Substitutions in a nanobody against a Romboutsia single-stranded DNA-binding protein

The target is single-stranded DNA-binding protein from Romboutsia: MNLVVLSGRLATEPSLKYLKESGIPVSKFNLAVQKEYYKNDNDKVDFFTIECWNKLAESVVNNLDKGRKILVEGYLKLNIWSDENNKTHKNILIVAKRIEYLDFPKKMNNLESVYVDEHPTF

The starting nanobody, numbered sequentially along its chain, is: QVQLVESGGGLVQAGGSLRLSCAASGRTSSILEVGWFRQAPGKEREIVGAIRTRSGSTYYADSVRGRVTISRDYAQNTVYLQMNSLKPEDTAVYYCAAREETTRRIGQRPSLYNYWGQGTQVTVSS

Predicted starting complex, target first:
């Protein structure tokens, strides 16, 4: 069993690229998730890297901006690689299976409304 | 690996027109945005405009809006910058740049672009 469920706000704008050989779309962004415990106001939030694939990757880039509130259901992915000096590197991220939008855009119409940023920059 | 080569620069009188070309070679299928930037002497490099390669959507900086058009030729892997009603303040080195990653908004900062051409000089005389 490998299941992660997080709710939080986008800390970064989603990015999109297509894998060079397969053409598969992939998107990444950081999700700010409020901690249960924190030492001070500067330590209230954890940041998680969210990775989306295929149709979901294109959907998040088209529909989400920094500051939007979402629920992410997915799983942990451990990337392990060795560099040219045989040093091992590890990276943990969350692969989204489903994303639920927990708030509405401030404007309800076309692409023009999605460029209005009413949330502060972190 | 992608290489970009600009051409079409030169000397033109104020009020004139010029078309710049950006020819791309190499693994160009991964390119999602092509931007035109310019740098006048003593100034920072600034965006002129950009195009998304898949949708054809364009962006133009306010300083050039209404005077420039960016278009693309898929068959030749070439992006064009048509400039009309040129002014002396348009004098600069013009660069094309390409991006393998995109966001909801077309990238406007030079740091977002992965590949750069060598630049072509445009000089607009009074």
């Amino acid at each position: 069993m490998n299941l992660v469920v997080l709710s939080g706000r986008l800390a970064t704008e989603p990015s999109l690229k297509y894998l060079k050989e397969s053409g598969i779309p992939v998107s990444k962004f950081n999700l700010a998730v409020q901690k249960e415990y924190y030492k001070n106001d500067n330590d209230k939030v954890d940041f998680f890297t969210i990775e989306c694939w295929n149709k979901l990757a294109e959907s998040v880039v088209n529909n989400l901006d920094k500051g939007r509130k979402i629920l992410v259901e997915g799983y942990l992915k451990l990337n392990i690689w060795s560099d040219e000096n045989n040093k091992t590197h590890k990276n943990i991220l969350i692969v989204a299976k489903r994303i639920e939008y927990l708030d509405f855009p401030k404007k309800m119409n076309n692409l023009e409304s999605v460029y209005v940023d009413e949330h502060p920059t972190f | 690996q992608v290489q970009l080569v600009e051409s079409g620069g030169g000397l033109v009188q104020a009020g004139g027109s010029l078309r710049l070309s950006c020819a791309a070679s190499g693994r160009t299928s991964s390119i999602l945005e092509v931007g035109w930037f310019r740098q006048a002497p003593g100034k920072e490099r600034e965006i002129v405009g950009a195009i998304r390669t898949r949708s054809g959507s364009t962006y133009y900086a306010d300083s050039v809006r209404g005077r420039v058009t960016i278009s693309r030729d898929y068959a030749q892997n070439t992006v064009y910058l048509q400039m009309n009603s040129l002014k002396p303040e348009d004098t600069a080195v013009y660069y094309c740049a390409a991006r393998e990653e995109t966001t909801r908004r077309i990238g406007q900062r030079p740091s977002l672009y992965n590949y750069w051409g060598q630049g072509t000089q445009v000089t607009v005389s009074s």

All structures and outcomes here are computed predictions, and none has been tested by experiment.

1. What happens to binding of the target when the binder carries Y59R+E101T+T102I? Prediction: Binding probably improves, and this mutant becomes the running best. In CDR3, Glu101 hydrogen bonds to target Ser15, whereas Thr101 only grazes that strand. Ile102 keeps the backbone hydrogen bond and packing that Thr102 makes with target Leu16, and its nonpolar side chain may suit a leucine neighbour better. Neither residue at binder position 59 makes a lasting contact. The pose shifts and binder Arg105 loses its salt bridge to target Asp65, so the contacts do not clearly explain the gain.

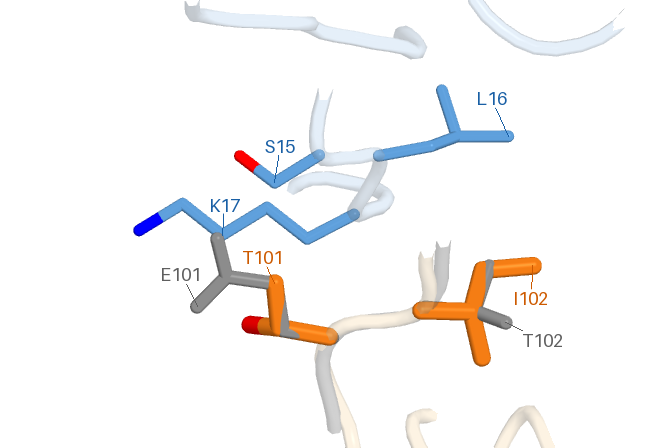
T102I and E101T beside target Ser15, Leu16 and Lys17, with old side chains gray, new ones orange and target residues blue. Dashes in these pictures mark polar contacts in a single prediction; only those that persist from model to model count as bonds in the text.

2. Does L32Y+I102V+R104T leave binding increased, decreased or unchanged? Prediction: Greatly decreased, so the running best stays. There, binder Leu32 rests against target Tyr18 and binder Ile102 against target Leu16. Binder Arg104 hydrogen bonds to the backbone of target Asn62 and forms a salt bridge with target Asp65. Threonine is too short and lacks the charge to replace it, which is a plausible cause. The mutant has no reliable pose, however, so its contacts are unknown.

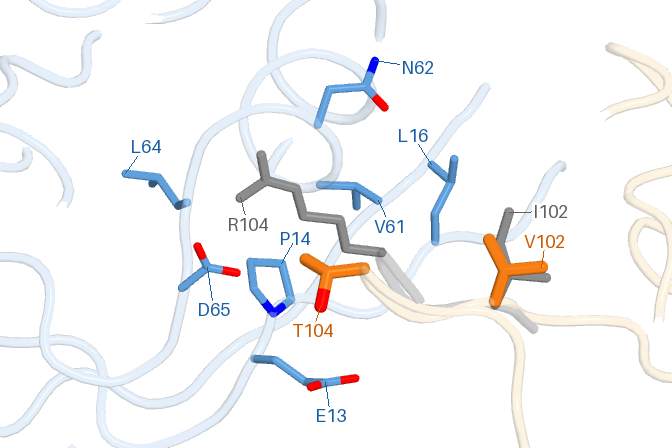
R104T and I102V laid onto the earlier design's pose, near target Leu16, Asn62 and Asp65.

3. Is the S30Y+L32I+T103L mutant predicted to be the better binder here? Prediction: No, far worse, and it is dropped. In the running best, CDR1 residues Ser30 and Leu32 lie against target Lys20 and Tyr18, respectively. Binder Thr103 hydrogen bonds to target Glu13 and touches target Ser15. Leucine removes the hydroxyl from this polar patch, while a tyrosine may crowd CDR1. Both explanations are tentative because the mutant cannot be placed with confidence.

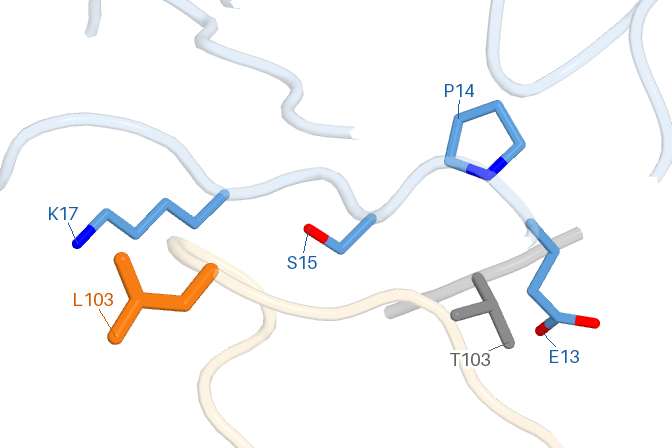
T103L overlaid on the earlier design's pose, with target Glu13, Pro14, Ser15 and Lys17.

4. Will the target be bound less tightly after I102E+T103H+R104Y? Prediction: Yes, much less tightly, and the running best stands. No dependable pose emerges, but the old contacts suggest reasons. Glutamate puts a charge where binder Ile102 meets the nonpolar target Leu16. Histidine is bulkier than the threonine that fits against target Glu13 and Ser15, and tyrosine cannot form a salt bridge with target Asp65. Any of these could contribute.

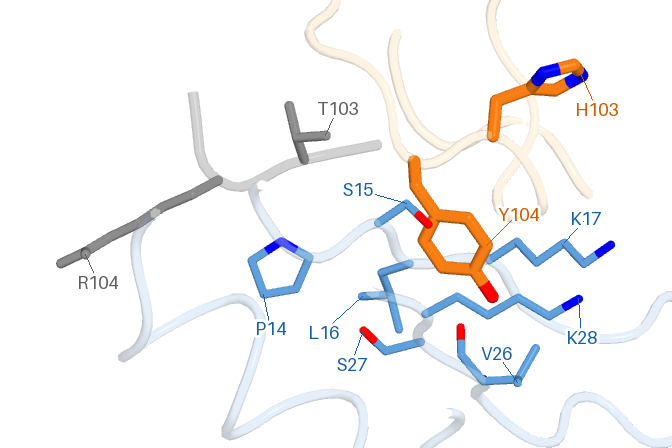
R104Y and T103H laid onto the earlier design's pose, near target Ser15, Leu16, Lys17 and Lys28.

5. What is the expected binding outcome of L32I+R54I+R104Y relative to the running best? Prediction: Likely severely impaired, so nothing is carried forward. Binder Leu32 and Arg54 both lean on target Tyr18, and isoleucine, which branches close to the backbone, may meet that ring less well. R104Y again removes the positive charge facing target Asp65. The mutant's placement is too uncertain to show which contacts survive.

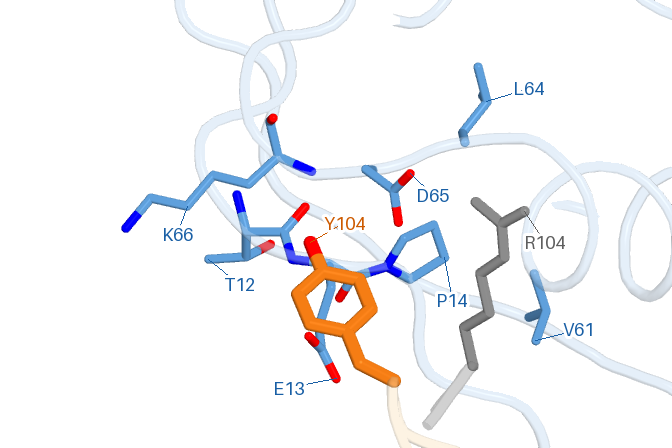
R104Y superimposed on the earlier design's pose, with target Glu13, Val61, Leu64 and Asp65.

6. How does the R54N+R104Y mutant bind the target compared with the running best? Prediction: It binds far more weakly and is set aside. Even with binder Leu32 intact, no convincing pose appears. Asparagine may be too short to reach target Tyr18, and tyrosine offers target Asp65 no countercharge. Every mutant so far that removes the charge at binder position 104 fares badly, although each carries other substitutions too.

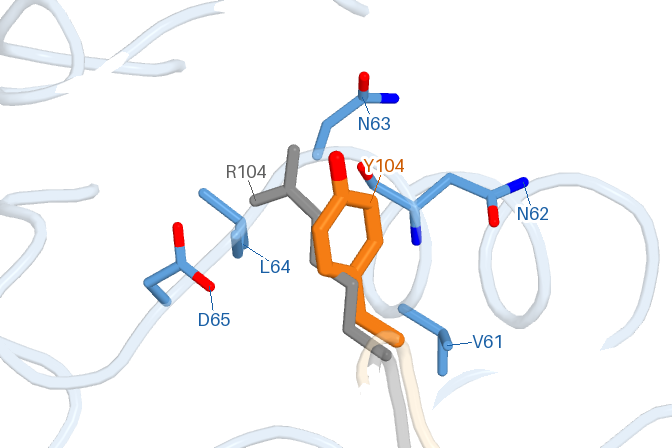
R104Y laid onto the earlier design's pose, beside target Val61 through Asp65.

7. What happens to binding when the binder carries I106W+N114D? Prediction: Binding probably improves, and both substitutions enter the running best. In CDR3, Ile106 has no persistent partner, whereas the broad ring of Trp106 lies against target Phe122. The pose shifts, bringing binder Ile47 and Ala50 onto the same phenylalanine and binder Arg59 onto target Pro120. A nonpolar cluster around the target's tail may explain the gain. Binder position 114 makes no stable contact before or after, but a contribution from its new charge cannot be excluded.

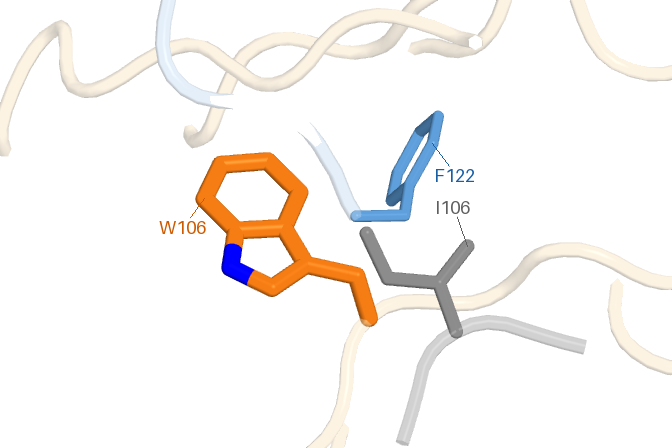
I106W beside target Phe122.

8. Is binding increased, decreased or unchanged by S30G+R104K+Q108F? Prediction: Increased, making this the new running best. Binder Lys104 keeps the salt bridge to target Asp65 and still touches target Asn62, though the hydrogen bond to it is gone. In the shifted pose, binder Lys104 and Arg105 both gain backbone hydrogen bonds to target Glu13. Binder Gly30 gives up serine's contact with target Lys20 and just brushes target Tyr18. Unlike Gln108, binder Phe108 does not hold target Phe122, and binder Ile47, Ala50 and Arg59 let go of it too. Better anchoring of CDR3 may outweigh these losses, but no single substitution can be credited.

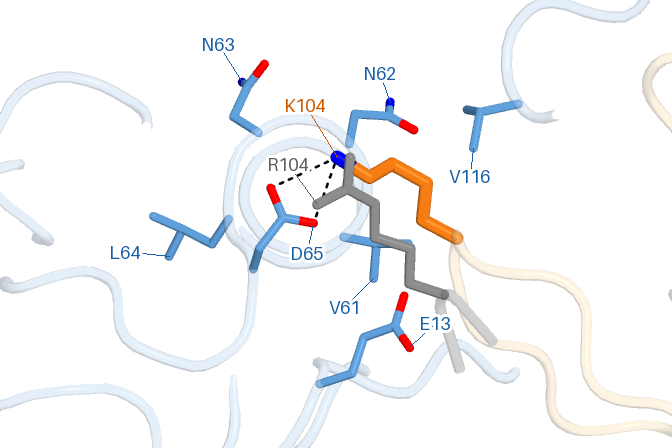
R104K among target Glu13, Asn62, Asp65 and Val116.

9. Is the I102Y+T103L mutant predicted to be the better binder? Prediction: No, far worse, so the running best is kept. Binder Tyr102 retains the backbone hydrogen bond with target Leu16 and adds packing against target Leu16 and Val61. Binder Leu103 touches target Glu13 and Ser15, as threonine does. These contacts do not explain the loss. The pose shifts, perhaps to accommodate the larger side chains, and leucine may be a poor match for its polar neighbours.

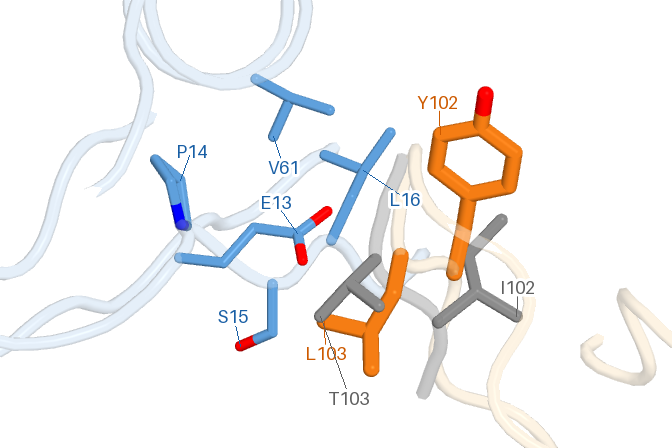
T103L and I102Y with target Glu13, Ser15, Leu16 and Val61.

10. Will the target be bound less tightly after R54N+R59V? Prediction: Yes, less tightly, and neither substitution is kept. In CDR2, Arg54 rests on target Tyr18, while Asn54 finds no regular partner. Binder Arg59 now lies against target Tyr115, whereas Val59 meets target Val116 in a shifted pose. Arginine's length and flat, charged end suit aromatic rings, so losing these tyrosine contacts is a reasonable explanation.

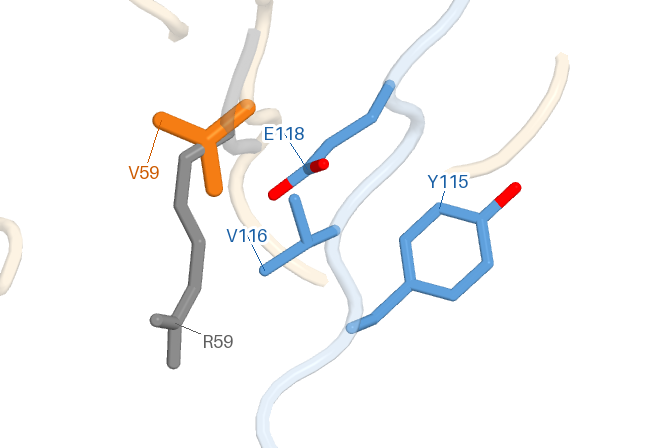
R59V near target Tyr115, Val116 and Glu118.

11. What binding outcome is expected for R27V+L32Y+R59K relative to the running best? Prediction: Likely greatly impaired, and the mutant is discarded. Binder Arg27, Leu32 and Arg59 contact target Lys20, Tyr18 and Tyr115, respectively, and the mutant gives no trustworthy pose for comparison. Valine shortens the reach of CDR1, tyrosine may crowd target Tyr18, and lysine keeps arginine's charge without its flat end. Their separate effects remain unresolved.

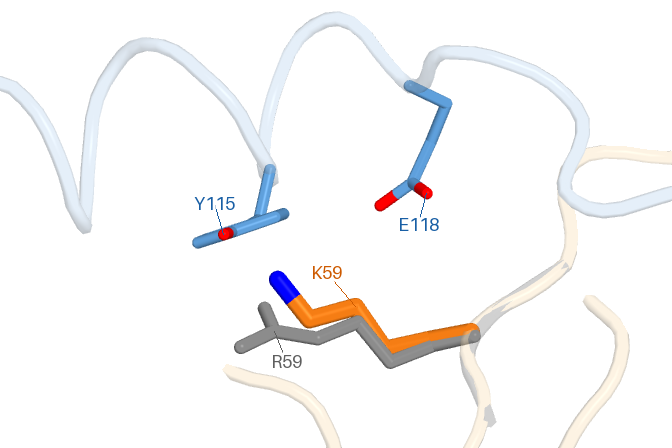
R59K overlaid on the earlier design's pose, with target Tyr115 and Glu118.

12. How does the G30R+T101A+I102R mutant bind compared with the running best? Prediction: It binds much more weakly, leaving the running best in place. Binder Gly30 and Thr101 touch the target only lightly, while binder Ile102 pairs its backbone with target Leu16. Arginine could make that backbone bond in principle, but long, charged side chains at positions 30 and 102 may be hard to accommodate. Without a settled pose, this remains an inference.

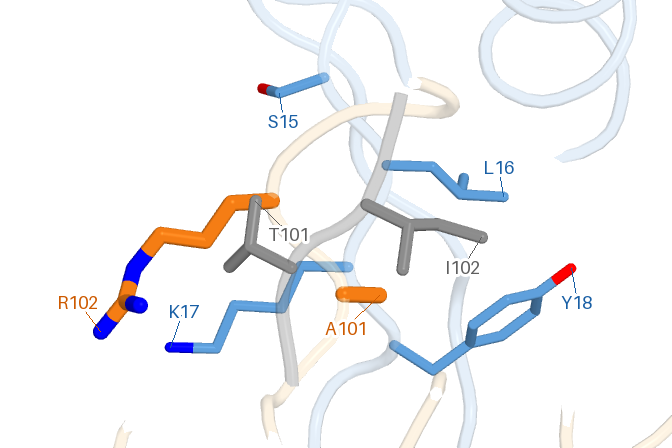
I102R and T101A laid onto the earlier design's pose, along target Ser15 through Tyr18.

13. What happens to binding of the target with R54W+I102W? Prediction: Binding probably deteriorates sharply, and the pair is rejected. Binder Arg54 and Ile102 engage the same target strand, at Tyr18 and Leu16. Tryptophan might seem suited to an aromatic or nonpolar partner, yet the mutant cannot be positioned reliably. Its rigid bulk may obstruct the close approach that backbone pairing requires, which would also fit the mutant carrying I102Y.

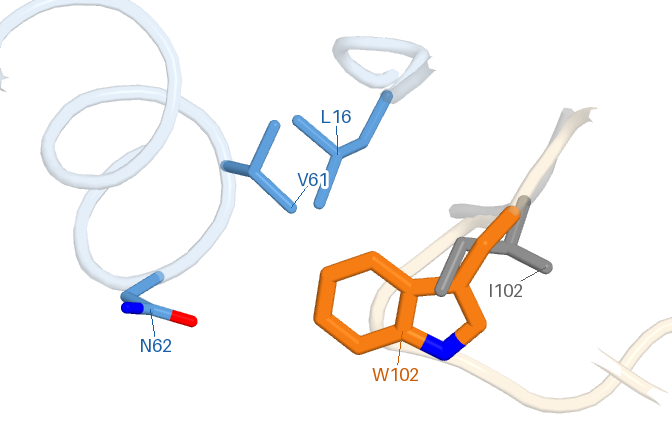
I102W superimposed on the earlier design's pose, near target Leu16, Val61 and Asn62.

14. Does S29I+E100R+K104M leave binding increased, decreased or unchanged? Prediction: Strongly decreased, so the running best holds. Binder Ser29 only skims target Lys20, but binder Glu100 forms a salt bridge with it, as binder Lys104 does with target Asp65. Arg100 would set like charges together, and methionine resembles lysine in shape but is neutral. Losing both charge pairs is a likely cause, although the mutant's own contacts are uncertain.

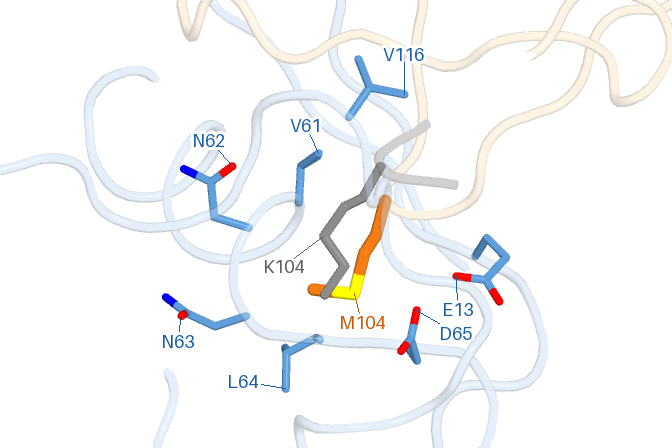
K104M with target Glu13, Asn62, Asp65 and Val116.

15. Is the R59Y+T101Q+K104R mutant predicted to bind better? Prediction: No, far worse, and it is not retained. It alters binder Arg59 against target Tyr115, binder Thr101 beside the target strand, and binder Lys104 between target Glu13 and Asp65, and no credible pose results. Tyr59 and Arg104 both occur in the starting design, so their effect may depend on the surrounding sequence, or the longer Gln101 may be responsible. A positive charge at position 104 is evidently not sufficient.

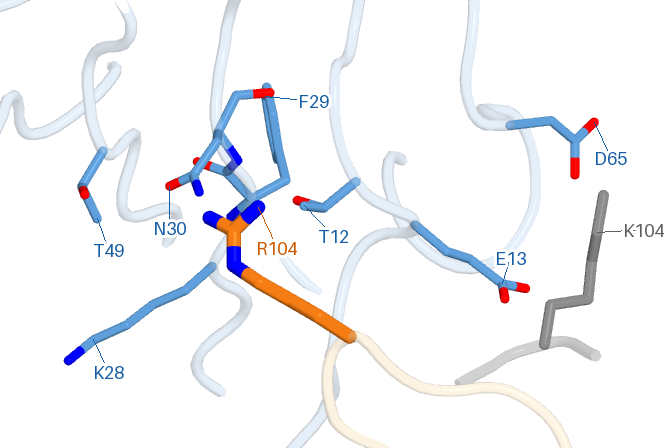
K104R laid onto the earlier design's pose, near target Glu13, Lys28, Asn30 and Asp65.

16. Will the target be held less tightly after T101A+I102E+W106R? Prediction: Yes, far less tightly, and the running best is unchanged. Binder Thr101 makes only glancing contact, and binder Trp106 now merely brushes target Tyr115, though either could help shape CDR3. Glu102 again brings a charge to the position facing target Leu16. With no well-defined pose, the loss cannot be assigned to one substitution.

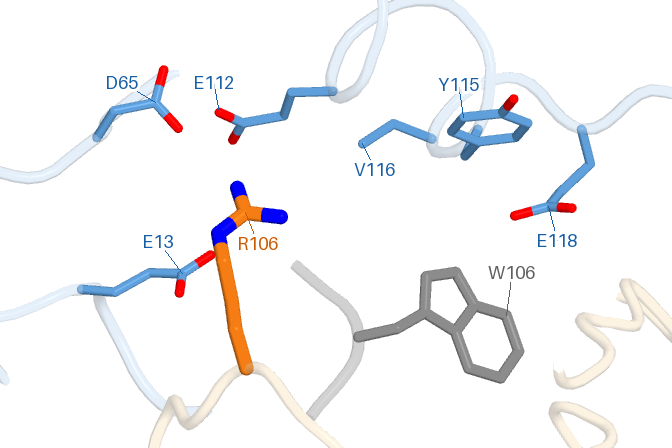
W106R overlaid on the earlier design's pose, with target Glu112, Tyr115, Val116 and Glu118.

17. What is the expected binding outcome of G30A+R59L relative to the running best? Prediction: Likely heavily impaired, so both substitutions are dropped. Binder Ala30 grazes target Tyr18, as glycine does, and also target Lys20. Binder Leu59 loses arginine's contact with target Tyr115. As the pose shifts, binder Lys104 and Arg105 lose their backbone hydrogen bonds to target Glu13, and Arg105 no longer rests against it. Substitutions in CDR1 and CDR2 thus appear able to unseat CDR3.

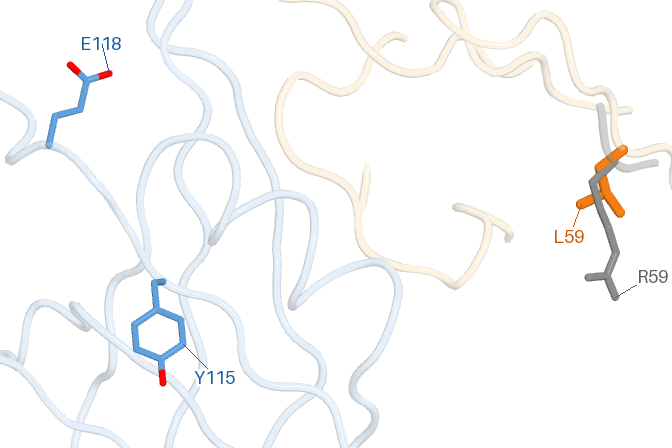
R59L beside target Tyr115 and Glu118.

The best design overall is mutant 8, which carries S30G+Y59R+E101T+T102I+R104K+I106W+Q108F+N114D relative to the start. Its interface is modelled with confidence, and it is predicted to bind far better than the starting nanobody.

Its sequence is: QVQLVESGGGLVQAGGSLRLSCAASGRTSGILEVGWFRQAPGKEREIVGAIRTRSGSTRYADSVRGRVTISRDYAQNTVYLQMNSLKPEDTAVYYCAARETITKRWGFRPSLYDYWGQGTQVTVSS

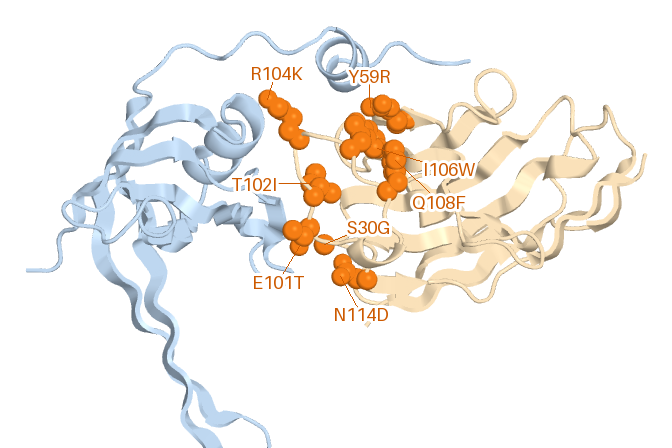
The whole final complex, with the target pale blue, the binder pale orange and the side chains that differ from the start as orange spheres.

The predictions favor a binder whose CDR3 pairs with the target's strand at Leu16 and anchors at target Glu13 and Asp65. This suggests a medium-sized nonpolar residue such as isoleucine at binder position 102, a small polar threonine at 103, and a positive charge at 104, where the best design has lysine. Binder Arg105 adds to the hold on target Glu13. Target Lys20 is met by the negative charge of binder Glu100, a hydrogen bond from the binder's own Tyr115, and packing from binder Arg27.

Around this core, the predictions favor binder Leu32 and Arg54 against target Tyr18, binder Arg59 against target Tyr115, and small residues at binder positions 30 and 101. Because every mutant combines substitutions, these preferences are inferred. On the binder, the predictions argue against charged or aromatic residues at 102, bulk at 103, a neutral residue at 104, charge reversal at 100, and replacement of the long arginines at 54 and 59.